# An antibody Fv against a bacterial cold-shock protein

A phenylalanine on a short helix sits at the centre of this site, with a small aromatic face on one side and a long, charged loop on the other. The target is a bacterial cold-shock protein, from a family known for binding single-stranded nucleic acids. All structures and binding effects described here are computed, not measured.

Target sequence: MPTGTVKWFDHAKGYGFIHPDDGSADLFAHFSSIVETTDARPLARDDHVQYEVGPGKKGPQANTISVIG

Starting Fv: VH: EVQLVESGGGLVQPGGSLRLSCAASGFGFSRSYIHWVRQAPGKGLEWVGWIRRGGGFTDYADSVKGRFTISADTSKNTAYLQMNSLRAEDTAVYYCARDLNQYFYWGQGTLVTVSS VL: DIQMTQSPSSLSASVGDRVTITCRASQDIGDFVAWYQQKPGKAPKLLIYSASTVYSGVPSRFSGSGSGTDFTLTISSLQPEDFATYYCQQVFELQVTFGQGTKVEIK

Modelled complex:
Amino acid sequence: MPTGTVKWFDHAKGYGFIHPDDGSADLFAHFSSIVETTDARPLARDDHVQYEVGPGKKGPQANTISVIG
Amino acid sequence: EVQLVESGGGLVQPGGSLRLSCAASGFGFSRSYIHWVRQAPGKGLEWVGWIRRGGGFTDYADSVKGRFTISADTSKNTAYLQMNSLRAEDTAVYYCARDLNQYFYWGQGTLVTVSS
Amino acid sequence: DIQMTQSPSSLSASVGDRVTITCRASQDIGDFVAWYQQKPGKAPKLLIYSASTVYSGVPSRFSGSGSGTDFTLTISSLQPEDFATYYCQQVFELQVTFGQGTKVEIK
């Protein structure tokens, strides 16, 4: 299961980027792809996340993103 | 079934205040964001702000920052738009909308008229 | 913020005409575009989302295309009930923005 670290996420705009743990290219992360949990905060820089990689209009993007502890 | 019903619109004088309500009903896991959008008579659609339900996060268009406040009461499944220091240019139909990620689901709108 | 430049601002057309409305985004927004129809006194009604996906129940004469910065709504054969104002919307950012609208009137 792919994992990575949030590089940055702009709360007002609702998107950012994830740096994959395997060293591959940064992945686009959109607010619509974040798994909503009870009291979940927006993604933040340095959050450790898991996700699925899928095609996107700007190249590969992260889908089904969740914060892992 | 998702439903959004705005209320609280009316006539108010410049400098006055008014609070709009957006009563929501329905089901779904991805109901994170409620927006307010307004439309002045004969004009286009203008985004006003959003609130993330359950999280207390908000953002506003520059035209209303400092004058408008969006809040929610989760026990009543209702979002609010508190409008202060109203100006004539705030005259519009105000819609609340649920963000469904790829598009909006709209309420019917409520008219606010700011006039002497 | 992302500007959506919609054209034309109005047009006159006859029943049966092919109508094309365009939106241009100020930056690459992928396919994060929705199109709405609005009649006087009513809320916007969804036609197209994800730039090209026709919403359930919308007649097949409506179609959308585009990706990146340039997007098009097409009505292949205009019907009497299609006289309305049309808006594009970017949903790439949480601070959504709309095109200025295109009023489609009876010629």

The central phenylalanine is Phe31. Target residues have no prefix, while H: and L: mark the antibody's heavy and light chains, each numbered sequentially. Every design is built on and compared with the incumbent, the best design so far.

## Around Phe31 and the aromatic face

The first design is H:R52H+H:F57L+H:N101S+L:L94R. Initially, H:Arg52 forms a salt bridge with Glu36, H:Phe57 rests on Pro42, and H:Asn101 meets Ser32. L:Leu94 lies against Lys13, Gly14 and Phe31, with a backbone-to-backbone hydrogen bond to Lys13. The design is predicted to bind better and becomes the incumbent. H:His52 now covers Pro42, H:Leu57 reaches His11, H:Ser101 adds Phe31, and H:Arg31 takes over the salt bridge. L:Arg94 keeps only Phe31 and the backbone bond. No single mutation can be credited.

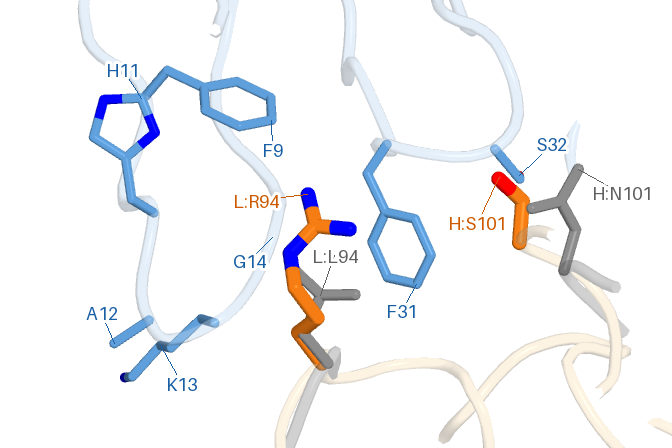
L:L94R and H:N101S near Lys13, Phe31 and Ser32, with old side chains gray, new ones orange and target residues blue. Dashes in these pictures mark polar contacts in a single prediction; the text goes by what most predictions agree on, which may be fewer bonds.

In L:F92E+L:E93Y, the outgoing L:Phe92 contacts Tyr15, Phe28 and Lys58, and its backbone hydrogen-bonds to His30. L:Glu93 lies along Lys13 and Tyr15, hydrogen-bonding to the latter. This pair is predicted to bind worse and is dropped. The complex cannot be placed reliably, though trading a ring for a charge beside aromatic residues is a plausible cause.

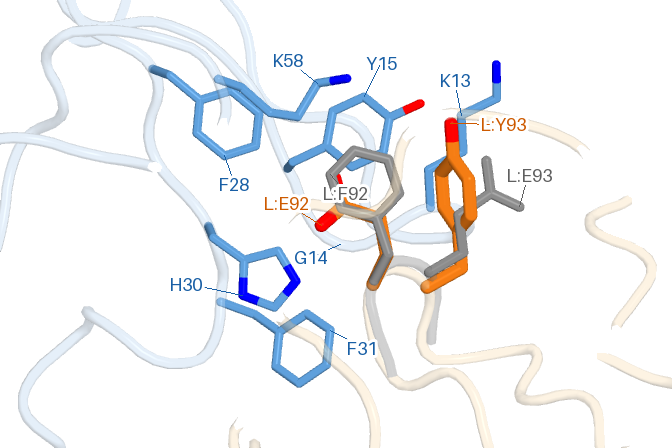
L:F92E+L:E93Y laid onto the incumbent's pose, near Lys13, Tyr15, Phe28 and His30.

H:G54N+H:S101K+L:G30L replaces three small residues. H:Gly54 has no consistent partner, H:Ser101 touches Phe31 and Ser32, and L:Gly30 grazes Lys57. Predicted to bind better, this becomes the incumbent. H:Asn54 hydrogen-bonds to the Ala40 backbone, H:Lys101 adds a bond to the Ile34 backbone and a salt bridge with Glu36, and L:Leu30 meets Lys57 and Lys58. Together, the longer side chains seem to outweigh some light-chain contacts lost at His30 and Lys58.

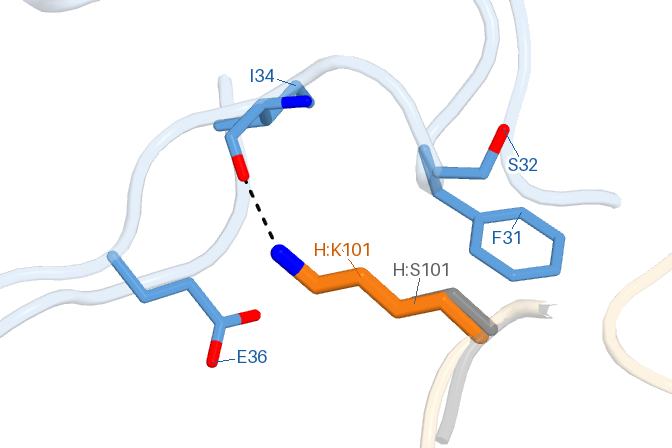
H:S101K beside Phe31, Ser32, Ile34 and Glu36.

## The Lys13 loop and CDR-L3

L:R94L restores the starting residue where arginine touches Phe31 and makes the backbone bond to Lys13. The reversion is predicted to bind better and is kept. Leucine retains both contacts and again nestles against Lys13 and Gly14, suggesting that a compact nonpolar group suits this niche. The first design probably advanced despite its arginine.

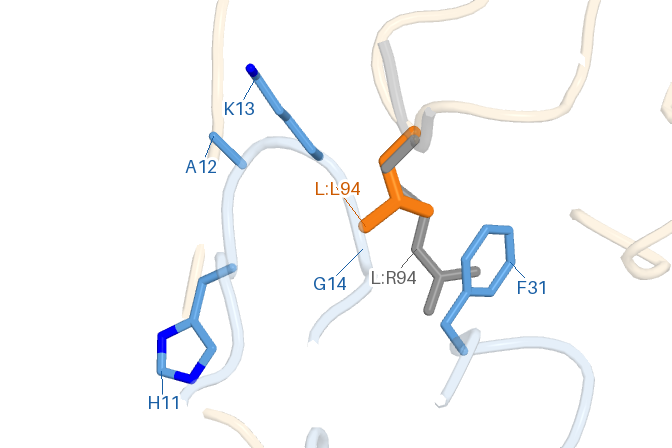
L:R94L among Lys13, Gly14 and Phe31.

L:L94F puts a ring in place of that leucine, between Lys13, Gly14 and Phe31. It is predicted to bind far worse, so leucine stays. Phenylalanine keeps the backbone bond and touches Ala12, Gly14 and Phe31, but no longer packs against Lys13, while neighbouring L:Glu93 loses its packing with Tyr15. Shape appears to matter as well as hydrophobicity.

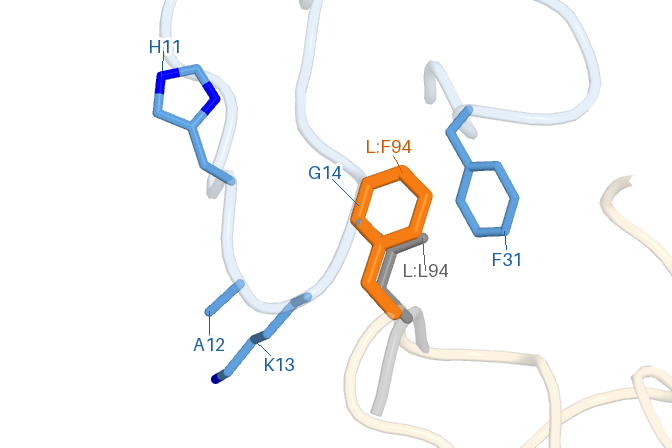
L:L94F beside Ala12, Lys13, Gly14 and Phe31.

L:F92D changes only the phenylalanine that now lies across Tyr15, Phe28 and His30. The design is predicted to bind far worse and is discarded. Aspartate preserves the backbone bond to His30 but none of the packing. A short, charged group is probably poor cover for these rings.

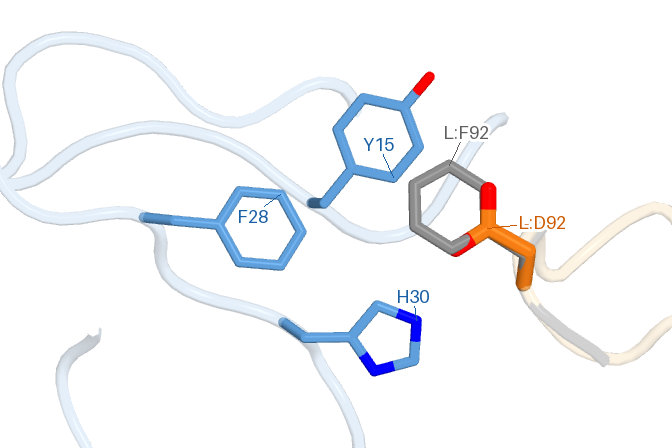
L:F92D facing Tyr15, Phe28 and His30.

With L:L94G, the side chain contacting Lys13, Gly14 and Phe31 is removed altogether. The incumbent stands, since this variant is predicted to bind far worse. No dependable pose emerges. Glycine presumably leaves the niche empty and may also loosen the loop.

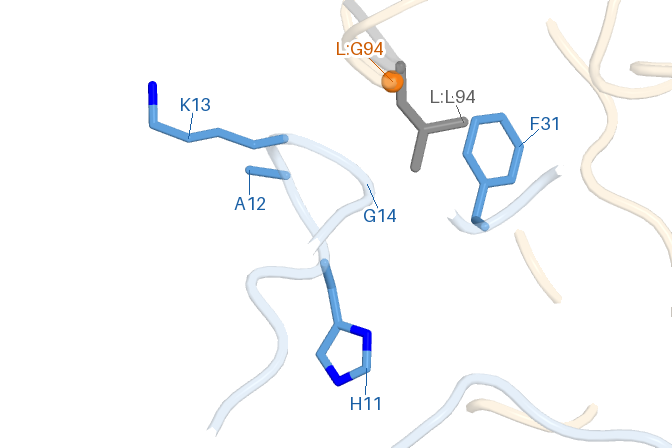
L:L94G near Lys13, Gly14 and Phe31.

H:S32F+H:L57A+L:V91I+L:L94D alters the same leucine, along with H:Leu57, which rests on His11 and Pro42. H:Ser32 only brushes Glu36, as L:Val91 does His30 and Phe31. The combination is predicted to bind far worse and is set aside. Its binding geometry is uncertain. Aspartate in the leucine's niche is a reasonable suspect, but the other mutations may contribute.

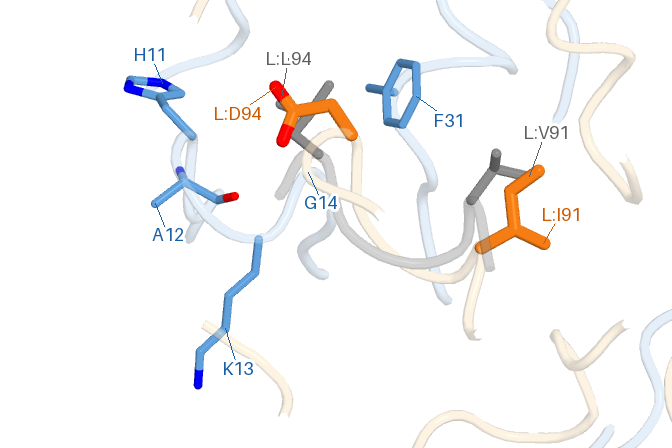
L:L94D and L:V91I near Lys13, Gly14 and Phe31.

## The Glu36–Pro42 loop and its neighbours

H:S32G+H:G55T+H:L57Q+L:V91N again replaces H:Leu57 at His11 and Pro42. The other three residues make glancing contacts: H:Ser32 with Glu36, H:Gly55 with Arg41 and Pro42, and L:Val91 with His30 and Phe31. Predicted to bind worse, the design is not retained. H:Thr55 gains Arg41, but H:Gln57 hardly reaches the leucine's partners. H:Asn54 loses its Ala40 bond and Arg41 contact, and L:Phe92 slips off His30. Those losses may outweigh the new packing.

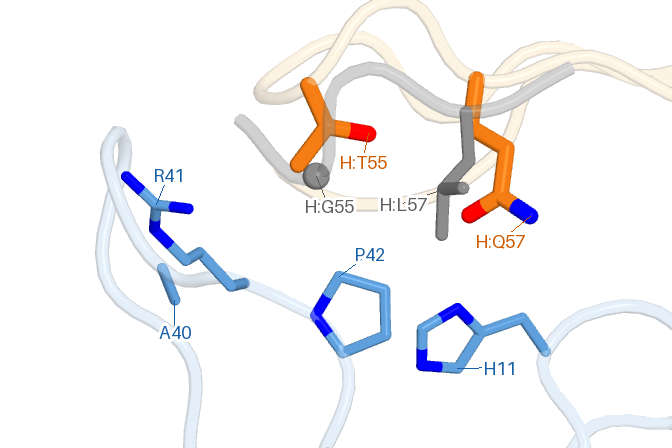
H:L57Q and H:G55T beside His11, Arg41 and Pro42.

In H:R31K+H:G55Y, the old arginine lies against Glu36 and Thr38 and hydrogen-bonds to the Glu36 backbone, while the glycine skims Arg41 and Pro42. This design is predicted to bind worse, leaving the incumbent in place. H:Tyr55 spreads over Ala40, Arg41 and Pro42, yet H:His52 loses Pro42 and H:Asn54 loses Ala40 and Arg41. H:Lys31 scarcely meets Glu36. The tyrosine may simply displace useful neighbours.

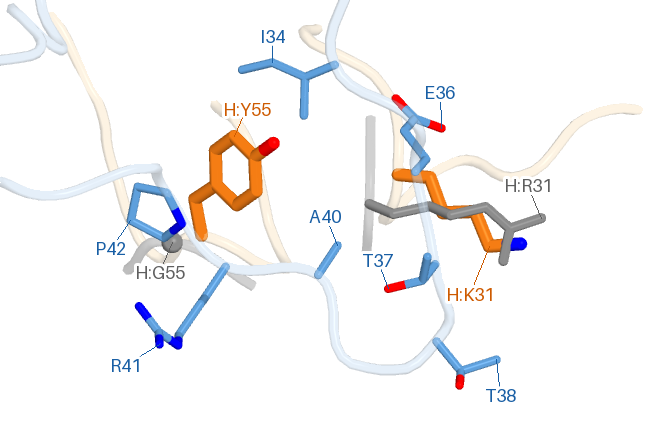
H:R31K+H:G55Y along the loop from Glu36 to Pro42.

H:R31K+H:R98G+L:L94W replaces that same arginine, a second one lightly touching Glu36, and the leucine at Lys13, Gly14 and Phe31. It is predicted to bind far worse and goes no further. Tryptophan reaches Phe9 and His11 but, like phenylalanine, gives up packing against Lys13. H:Lys31 makes only faint contact, H:Gly98 has no regular partner, and H:Asn54 again loses Ala40 and Arg41. An oversized ring is one possible cause among several.

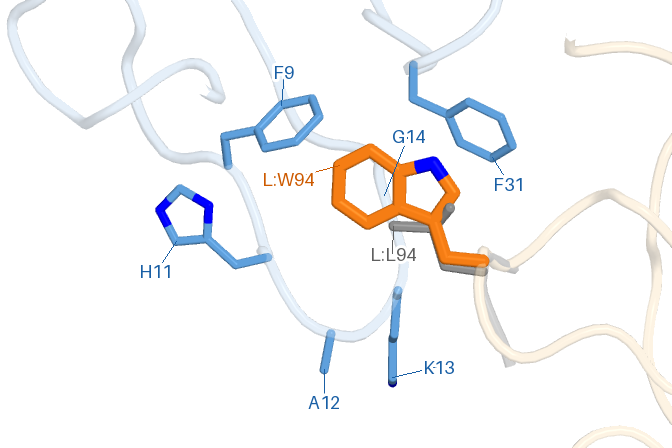
L:L94W near Phe9, His11, Lys13, Gly14 and Phe31.

## His30, Ser32 and the edges of the site

H:G55S+L:F32L exchanges the glycine near Arg41 and Pro42 and the phenylalanine resting on His30. The pair is predicted to bind far worse and is dropped. L:Leu32 only grazes His30, H:Ser55 adds little, and H:Asn54 loses Arg41. Either the missing ring or a disturbed CDR-H2 turn could be responsible.

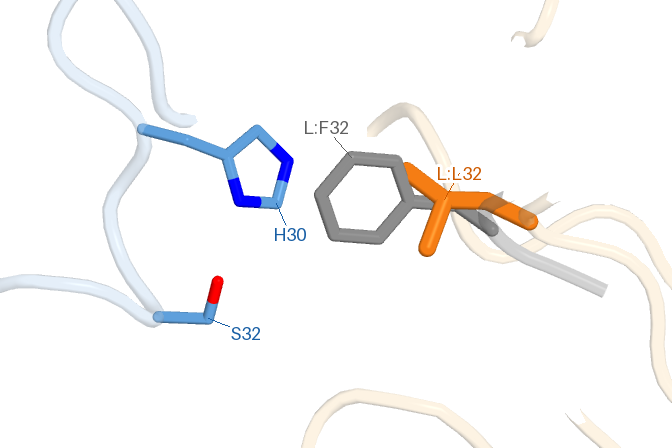
L:F32L beside His30 and Ser32.

H:Q102R replaces a glutamine that has only slight contact with Ser32. The variant is predicted to bind better and takes over as incumbent. The arginine finds no lasting partner on the target, so the contacts do not explain the gain.

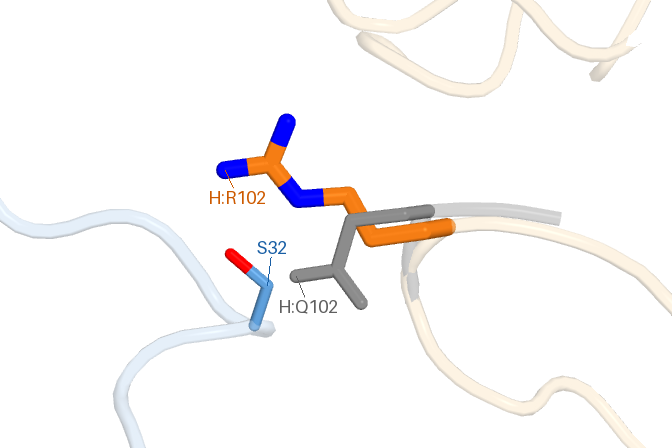
H:Q102R near Ser32.

H:H52F+H:D99L+L:V91L+L:Q95R changes the histidine lying on Arg41 and Pro42 and three marginal residues: H:Asp99 near Phe31, L:Val91 near His30 and Phe31, and L:Gln95 near Ala12. The set is predicted to bind worse and is not carried forward. H:Phe52 adds Ala40, H:Leu99 meets Phe31, and the L:Leu91 backbone bonds to His30. However, H:Tyr33 loses Phe31 and H:Asn54 loses its bonds to the Thr38 and Ala40 backbone. Extra nonpolar contact apparently fails to compensate.

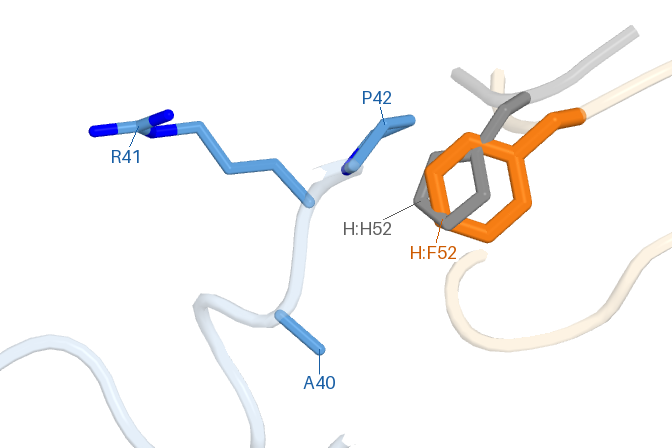
H:H52F against Ala40, Arg41 and Pro42.

H:R31S+L:L30E removes an arginine lying on Glu36 and Thr38 and a leucine touching Lys57. Predicted to bind better, it becomes the incumbent. H:Ser31 hydrogen-bonds to the Thr37 backbone, and L:Glu30 maintains contact with Lys57. A close-fitting hydroxyl and an acid near a lysine could both help, but their effects are not separated.

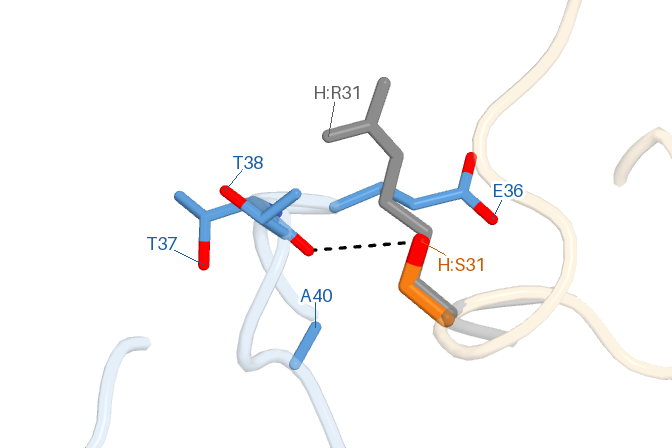
H:R31S beside Glu36, Thr37 and Thr38.

L:F92L offers an aliphatic replacement for the ring covering Tyr15, Phe28 and His30. It is predicted to bind worse, so phenylalanine remains. Like aspartate, leucine keeps the backbone bond to His30 and loses the packing. Its milder penalty suggests that nonpolar character helps, while a broad, flat ring is needed to span the face.

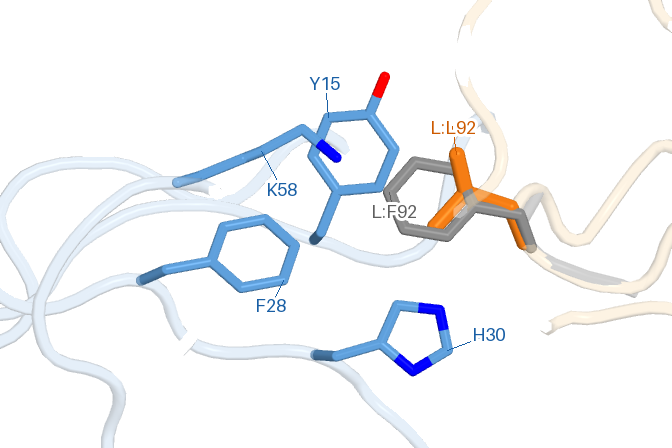
L:F92L near Tyr15, Phe28 and His30.

## The whole interface

The best design carries H:R31S+H:R52H+H:G54N+H:F57L+H:N101K+H:Q102R+L:G30E and is predicted to bind far better than the start.

Final Fv: VH: EVQLVESGGGLVQPGGSLRLSCAASGFGFSSSYIHWVRQAPGKGLEWVGWIHRNGGLTDYADSVKGRFTISADTSKNTAYLQMNSLRAEDTAVYYCARDLKRYFYWGQGTLVTVSS VL: DIQMTQSPSSLSASVGDRVTITCRASQDIEDFVAWYQQKPGKAPKLLIYSASTVYSGVPSRFSGSGSGTDFTLTISSLQPEDFATYYCQQVFELQVTFGQGTKVEIK

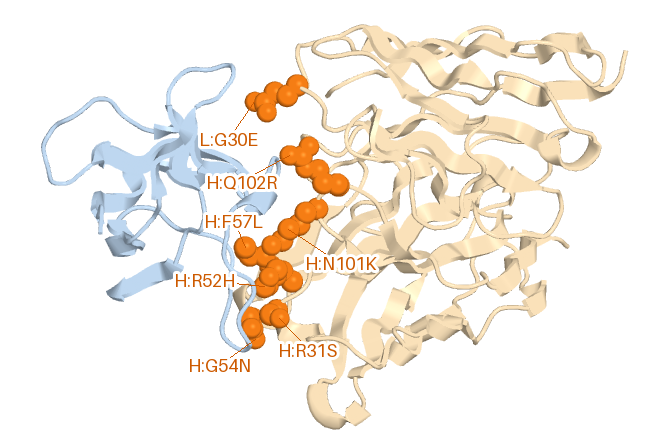
The final complex, with the target pale blue, the binder pale orange and side chains that differ from the start as orange spheres.

The predictions most clearly favor two CDR-L3 residues: an aromatic L:Phe92 across Tyr15, Phe28 and His30, and a medium-sized, branched L:Leu94 against Lys13, Gly14 and Phe31. Both also make hydrogen bonds through their backbones. With evidence only from combined mutations, the predictions also favor keeping L:Phe32 on His30 and L:Glu93 at Tyr15.

On the long loop, the favored arrangement uses polar side chains to bond with the target's backbone: H:Ser31 to Thr37, H:Asn54 to Thr38 and Ala40, and H:Lys101 to Ile34. H:His52 and H:Leu57 cover Pro42. Complementary charges complete the modelled interface, with H:Arg98 at Glu36 and L:Asp28 and L:Glu30 near Lys57. H:Arg102 is favored for reasons that remain unclear.

The predictions argue against acidic or aliphatic substitutes for L:Phe92, and against rings, charges or glycine in place of L:Leu94. More tentatively, they discourage replacing H:Gly55 or adding bulk that costs H:Asn54 its hydrogen bonds.